Biochemist: The target is a helix-turn-helix protein from Symmachiella: MAYVEAGDIQEILDSLKIRAAELARRTHVSRSYLSHLLSGRKSNPSKLWALQVLQLCREEHLEGIAERIQQRVEPAKSEN

The starting antibody Fv, numbered sequentially along each chain, is: VH: EVQLVESGGGLVQPGGSLRLSCAASGFTSTFVLMHWVRQAPGKGLEWVAATDPEIGFTTYADSVKGRFTISADTSKNTAYLQMNSLRAEDTAVYYCARGSPKPYLLMAYWGQGTLVTVSS VL: DIQMTQSPSSLSASVGDRVTITCRASQSYGYNLAWYQQKPGKAPKLLIYSADKLASGVPSRFSGSRSGTDFTLTISSLQPEDFATYYCQQYFNTFTFGQGTKVEIK

Predicted complex (target, then binder):
Amino acid sequence: MAYVEAGDIQEILDSLKIRAAELARRTHVSRSYLSHLLSGRKSNPSKLWALQVLQLCREEHLEGIAERIQQRVEPAKSEN
Amino acid sequence: EVQLVESGGGLVQPGGSLRLSCAASGFTSTFVLMHWVRQAPGKGLEWVAATDPEIGFTTYADSVKGRFTISADTSKNTAYLQMNSLRAEDTAVYYCARGSPKPYLLMAYWGQGTLVTVSS
Amino acid sequence: DIQMTQSPSSLSASVGDRVTITCRASQSYGYNLAWYQQKPGKAPKLLIYSADKLASGVPSRFSGSRSGTDFTLTISSLQPEDFATYYCQQYFNTFTFGQGTKVEIK
């Protein structure tokens, strides 16, 4: 499972009412990089980009998306 | 005011271990990356490791992976670098650096550095 | 992996000169590039983030730009206090510094 799925990206765009180009700008990647993630042509985003998306989601109070991304970036090890 | 203070540097034999500390003060409670960056005498900067302890994130440069461990104690606002299996090429001034909430990944604040010398 | 090639390794310039330093990325990735200044015996200082955004308290004679895979730091009118070593850093997939550019003032 990728750190950020195409569905997560679409949910962010819809929730913030922004275009993909604006999300690429705010997370400091090229438009083509983000376009490839949305189309599924690329399915393995960088971990650092995922952290920037996570921080953006927290700033924008997208807590459900943020929790999903956080669990994928550094899943907690089983306790007990 | 904002301050980062490294400690724990010194002289150590090859194969030895050393633990560095970075005490942070004057920061508000936020989620940020803490970094270690090193600089060998007369050489350029080399990033070593980073952590965001609030989410359990850690990452390492390939040159130190498996030998160094970054950690933090958020209750003490202190980051640590445990260095094992030290080599001569690990000789450097080690800087602690901290990001800010915007942008999250940058090294906006730096300490003064602590010298680690690995020599027979 | 993104490799950063910084050039030149050193340069000499006079006060008032326009100075340009370049970092080239091995592939296109976006705007996650920073520039740092380091004076002898001091910790680095952040100058530019997001390729072209000026950090707080940094003089306006410093600017950054991106064209494709080429990132440029420009000092529009070199001052005596600008004698330092300058580093670029990519922070897209890791935290890779360039090799540094030493600026010497005549």

All structures and binding outcomes here are computed predictions, not assay measurements.

What does VL Ser50→Gly, in CDR-L2, do?

Structural biologist: It gives a predicted gain and becomes the incumbent. Serine's hydrogen bond to His28, in a target loop, disappears, but VL Asn32 and Tyr91 gain hydrogen bonds to that histidine and VL Tyr49 packs against it. Removing the side chain may let these neighbours close in.

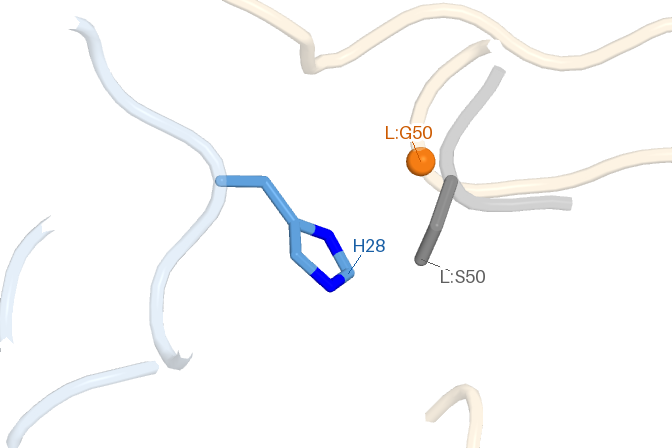
VL Ser50→Gly beside target His28, with the old side chain gray, the new residue orange and the target blue. Dashes in these pictures mark polar contacts in a single prediction; the discussion ignores those that don't recur across predictions.

Biochemist: And VH Tyr104→Phe, in CDR-H3?

Structural biologist: Predicted affinity is lower, so tyrosine stays. Either ring rests on target Leu51 and Gln55, and VL Asn32 even gains hydrogen bonds, so the contacts don't explain the loss.

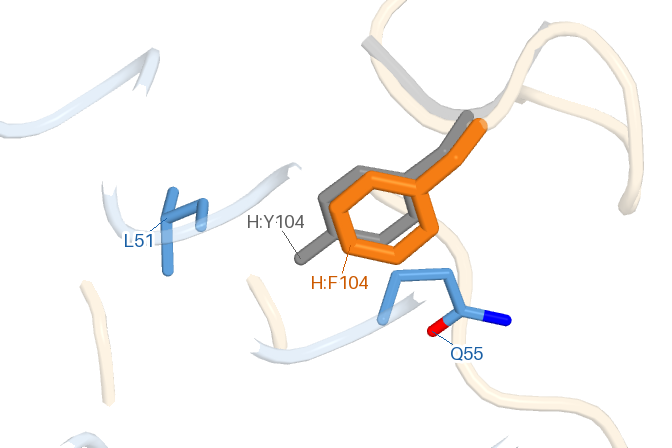
VH Tyr104→Phe with target Leu51 and Gln55.

Biochemist: What about VL Gly50→Leu?

Structural biologist: This mutant is predicted to bind worse. Leucine reaches target His28, but VL Tyr31 loses its packing there and VL Asn32 its backbone hydrogen bond. VH Phe57 also loses contact with target Glu74. The added bulk probably keeps CDR-L1 from settling against the loop.

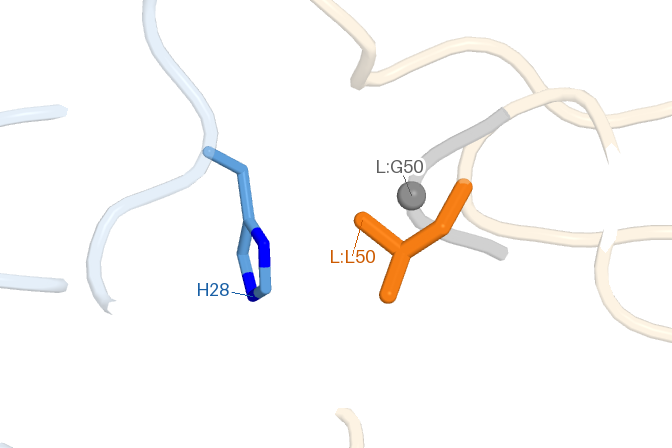
VL Gly50→Leu next to target His28.

Biochemist: How does VH Phe31→Ile/VL Asn93→Lys/VL Phe95→Asn fare, spanning CDR-H1 and CDR-L3?

Structural biologist: It brings a large predicted loss, and the mutant cannot be placed reliably on the target. In the incumbent, VH Phe31 lies against target Arg58 and VL Phe95 against target Leu48, while VL Asn93 only grazes the surface. Losing both rings may matter, but no single mutation can be blamed.

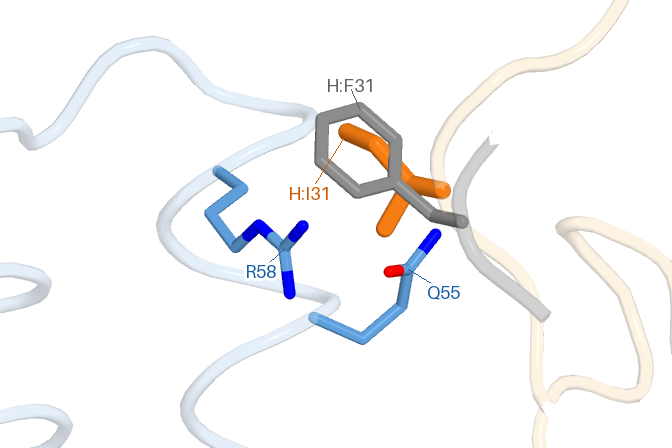
VH Phe31→Ile with target Gln55 and Arg58.

Biochemist: What happens with VL Asn32→Ser, in CDR-L1?

Structural biologist: Predicted affinity is higher, making this the incumbent. Serine keeps the backbone-to-backbone hydrogen bond with target His28 and trades asparagine's packing for another hydrogen bond to that residue's backbone. A short polar side chain seems to suit such a close approach.

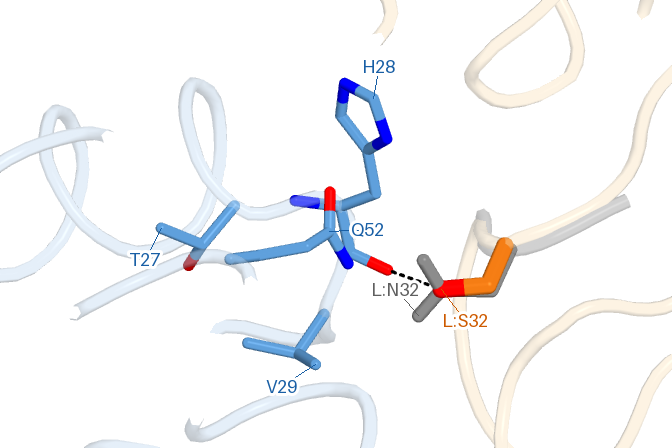
VL Asn32→Ser among target Thr27, His28, Val29 and Gln52.

Biochemist: And VH Leu105→Phe, in CDR-H3?

Structural biologist: It is predicted to bind far worse. Leucine nestles against Leu48, Leu51 and Gln52 on a target helix. Phenylalanine retains only the glutamine contact, and VH Tyr104 loses target Leu51. The larger, flat ring apparently fits less well than a branched chain.

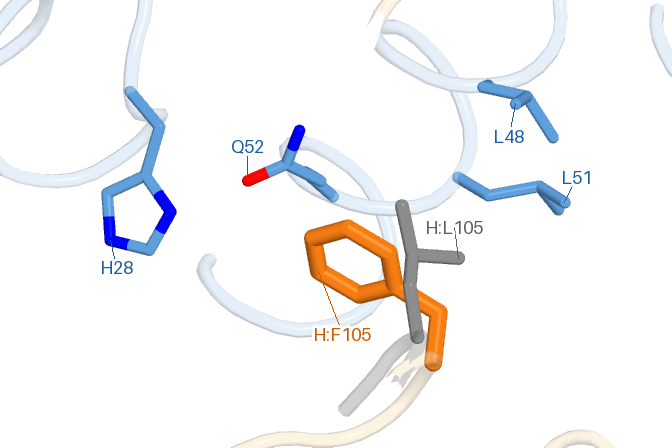
VH Leu105→Phe with target Leu48, Leu51 and Gln52.

Biochemist: What does VL Gly50→Tyr do?

Structural biologist: The predicted loss is large. Tyrosine contacts target His28, but VL Tyr31 and Ser32 both lose their backbone pairing with it. As with leucine, a direct contact seems to cost the neighbours more than it adds.

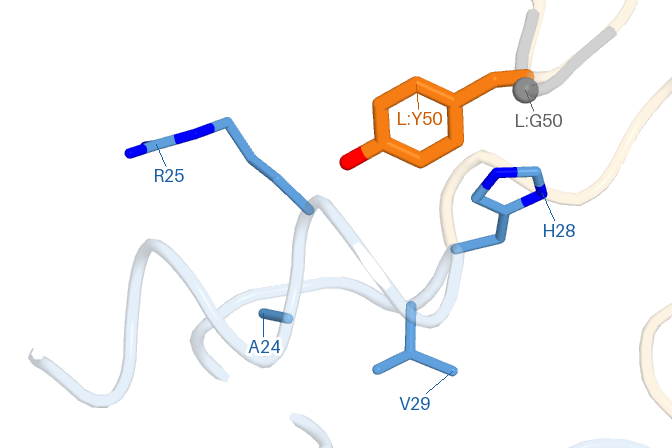
VL Gly50→Tyr near target Arg25, His28 and Val29.

Biochemist: How about VL Asn93→Pro, in CDR-L3?

Structural biologist: Predicted affinity is much lower, and no dependable bound arrangement emerges. Asparagine only brushes target Leu48, so lost contact is an unlikely cause. Proline restricts the backbone and removes its amide hydrogen, which may distort the loop carrying VL Phe92 and Phe95.

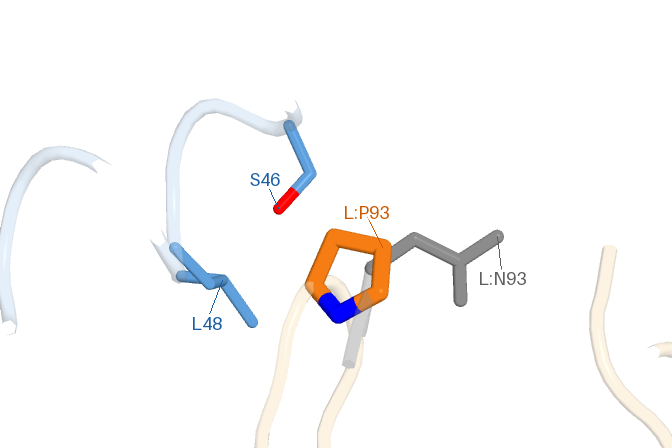
VL Asn93→Pro laid onto the incumbent's pose, with target Ser46 and Leu48.

Biochemist: And VL Lys53→Ser, in CDR-L2?

Structural biologist: Predicted binding is about the same, so the incumbent stands. Lysine sits near target Arg25, another positive charge, whereas serine makes no lasting contact. Any repulsion there is presumably weak.

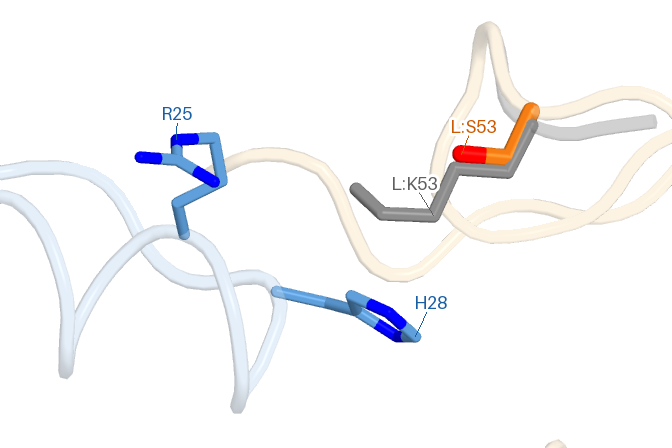
VL Lys53→Ser with target Arg25 and His28.

Biochemist: What comes of VH Tyr104→Phe/VL Tyr29→Val/VL Phe92→Leu, in CDR-H3, CDR-L1 and CDR-L3?

Structural biologist: Together they give a predicted gain, and all three enter the incumbent. VH Phe104 adds target Gln52 to its contacts with Leu51 and Gln55. VL Val29 skims target His28, where tyrosine had no stable contact. VL Leu92 keeps the packing on target Tyr33 and the backbone hydrogen bond to Ser46, but stops packing against target Val29 and Ser46. VH Tyr104→Phe alone is a predicted loss in an earlier background, so context may matter, but the credit cannot be assigned.

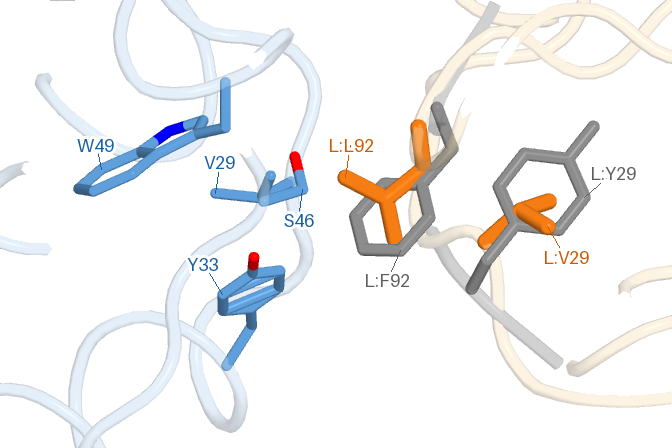
VL Phe92→Leu/VL Tyr29→Val with target Val29, Tyr33, Ser46 and Trp49.

Biochemist: What about VL Leu92→Lys?

Structural biologist: That mutant is predicted to bind much worse. Both the packing on target Tyr33 and the hydrogen bond to target Ser46 go, leaving only glancing contacts. A patch that accepts phenylalanine or leucine probably suits a charged side chain poorly.

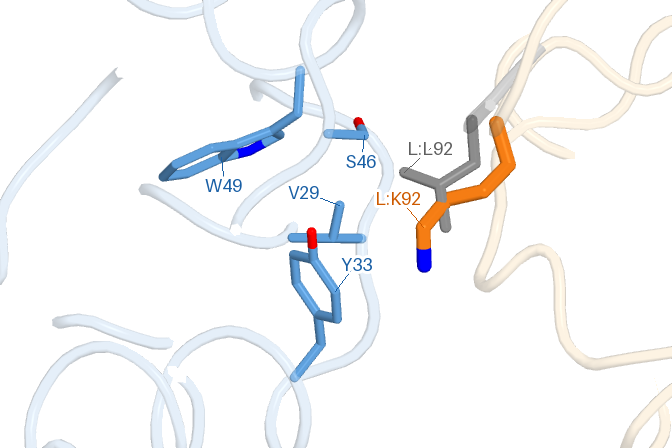
VL Leu92→Lys beside target Val29, Tyr33, Ser46 and Trp49.

Biochemist: And VH Ile55→Gln, in CDR-H2?

Structural biologist: It is a predicted loss. Isoleucine sits against target Gln70, while glutamine makes only fleeting contact there and with target Leu54, Arg58 and Glu74. A compact nonpolar side chain likely packs more steadily than a flexible polar one.

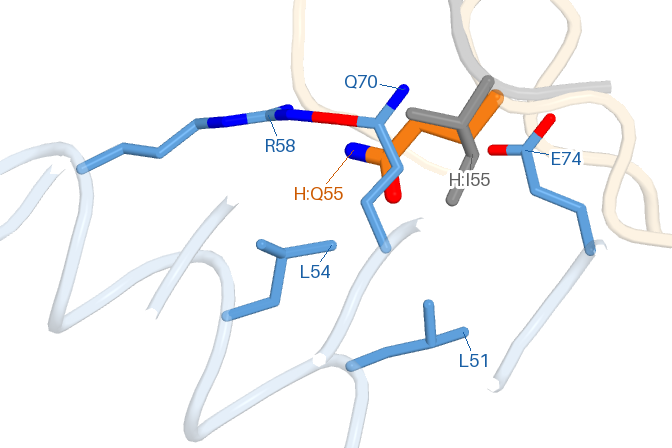
VH Ile55→Gln with target Leu54, Arg58, Gln70 and Glu74.

Biochemist: How does the framework mutation VL Tyr49→Gly fare?

Structural biologist: Predicted affinity is essentially unchanged, and tyrosine is kept. Glycine gives up the ring's contact with target His28, which therefore looks dispensable.

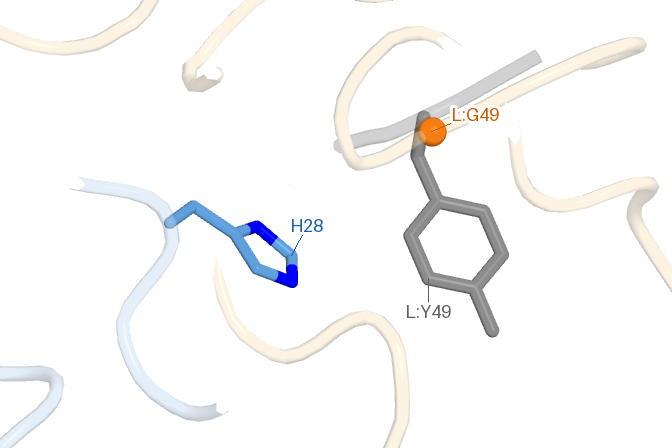
VL Tyr49→Gly near target His28.

Biochemist: And VH Thr58→Lys, in CDR-H2?

Structural biologist: There is no clear predicted change, so threonine remains. Either residue scarcely reaches target Glu74, and lysine forms no salt bridge with it. VH Phe104 loses its contact with target Gln52 at no evident cost.

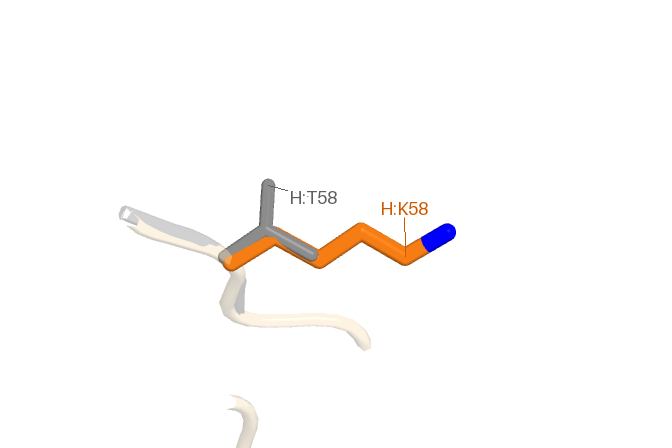
VH Thr58→Lys, with no target residue close enough to draw.

Biochemist: What does VH Ile55→Glu/VL Leu92→Gly/VL Phe95→Tyr do?

Structural biologist: Predicted affinity is far lower, and the complex is too uncertain to read new contacts from. The original side chains meet target Gln70, Tyr33 and Leu48, respectively. Adding a charge, deleting a side chain and adding a hydroxyl could each disturb that packing, but their effects cannot be separated.

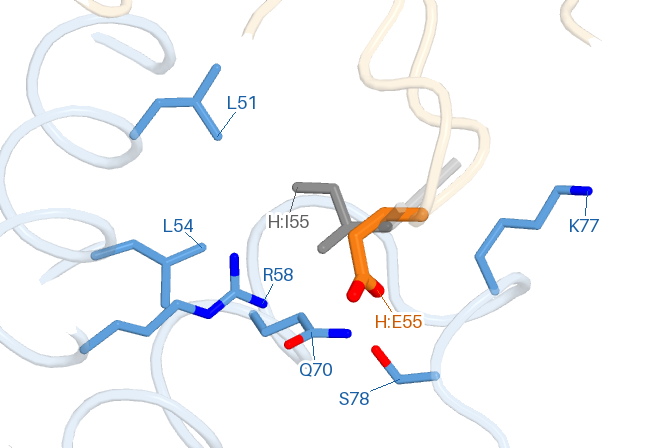
VH Ile55→Glu laid onto the incumbent's pose, near target Leu51, Leu54, Arg58 and Gln70.

Biochemist: How about VH Phe104→Asp?

Structural biologist: A large predicted loss follows. Aspartate holds on to target Gln55 but loses target Leu51 and Gln52. Both tyrosine and phenylalanine cover that leucine, a job for which a short, charged side chain seems ill suited.

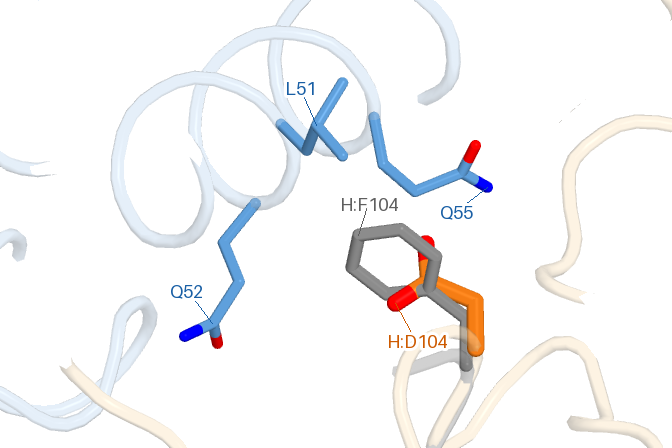
VH Phe104→Asp with target Leu51, Gln52 and Gln55.

Biochemist: And the reversion VL Ser32→Asn?

Structural biologist: It is predicted to bind far worse. Asparagine keeps the hydrogen bonds to target His28, packs against it and adds a bond to target Gln52, while VL Tyr91 loses its packing on the histidine. Crowding is possible, though the contacts hardly explain so large a drop. Serine is favored in both backgrounds.

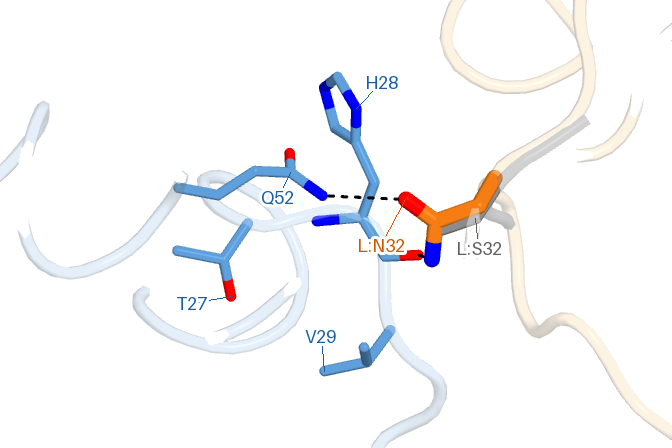
VL Ser32→Asn among target Thr27, His28, Val29 and Gln52.

Biochemist: What happens with VH Asp52→Leu, in CDR-H2?

Structural biologist: This mutant is predicted to bind better and becomes the incumbent. Aspartate has no persistent contact, whereas leucine packs against target Leu51. VH Glu54 also gains a salt bridge to target Arg58, VH Phe57 packing on target Val73, and VH Pro101 a backbone hydrogen bond to target Gln55. Replacing a charge beside a nonpolar patch plausibly lets VH seat more closely.

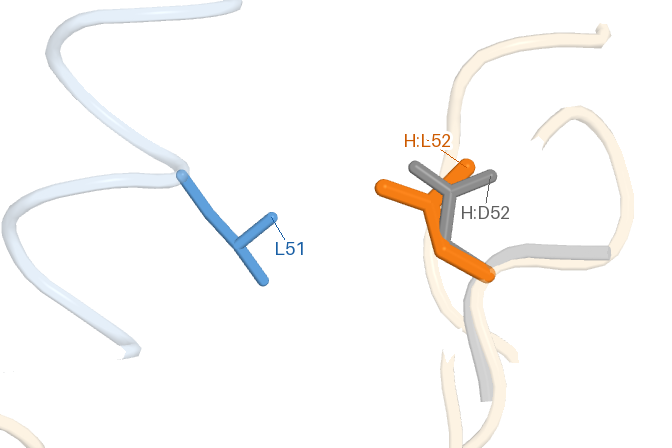
VH Asp52→Leu beside target Leu51.

Biochemist: Which design is best overall?

Structural biologist: That incumbent, which has a confidently modelled interface and is predicted to bind far better than the start. It carries VH Asp52→Leu/Tyr104→Phe and VL Tyr29→Val/Asn32→Ser/Ser50→Gly/Phe92→Leu: VH: EVQLVESGGGLVQPGGSLRLSCAASGFTSTFVLMHWVRQAPGKGLEWVAATLPEIGFTTYADSVKGRFTISADTSKNTAYLQMNSLRAEDTAVYYCARGSPKPFLLMAYWGQGTLVTVSS VL: DIQMTQSPSSLSASVGDRVTITCRASQSVGYSLAWYQQKPGKAPKLLIYGADKLASGVPSRFSGSRSGTDFTLTISSLQPEDFATYYCQQYLNTFTFGQGTKVEIK

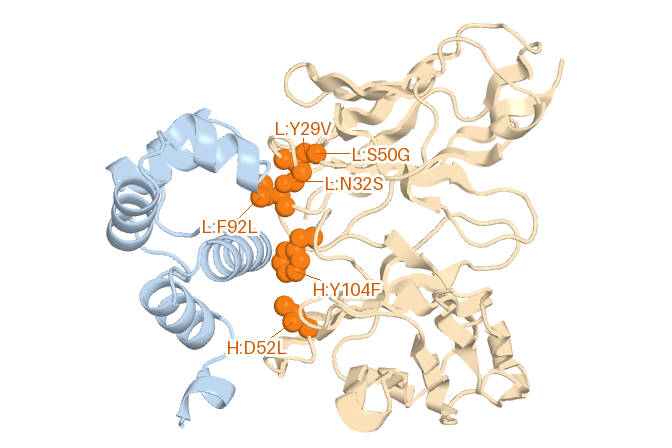
The whole final complex, with the target pale blue, the binder pale orange and side chains that differ from the start as orange spheres.

Biochemist: So what does this target want from a binder?

Structural biologist: The predictions favor nonpolar cover for the target helix bearing Leu48 and Leu51: leucines at VH 52 and 105 and an aromatic ring at VH 104, flanked by VH Phe57 and VL Phe95. VH Phe31 and Glu54 meet target Arg58, though neither is varied alone. Nonpolar side chains are also favored at VH 55, against target Gln70, and at VL 92, against target Tyr33.

Around target His28, they favor small residues, glycine at VL 50 and serine at VL 32, which appear to leave room for backbone pairing with CDR-L1 and for contact with VL Tyr91.

They disfavor bulk at VL 50, asparagine at VL 32, phenylalanine at VH 105, proline at VL 93, and polar or charged replacements at packing positions, namely glutamine at VH 55, aspartate at VH 104 and lysine at VL 92.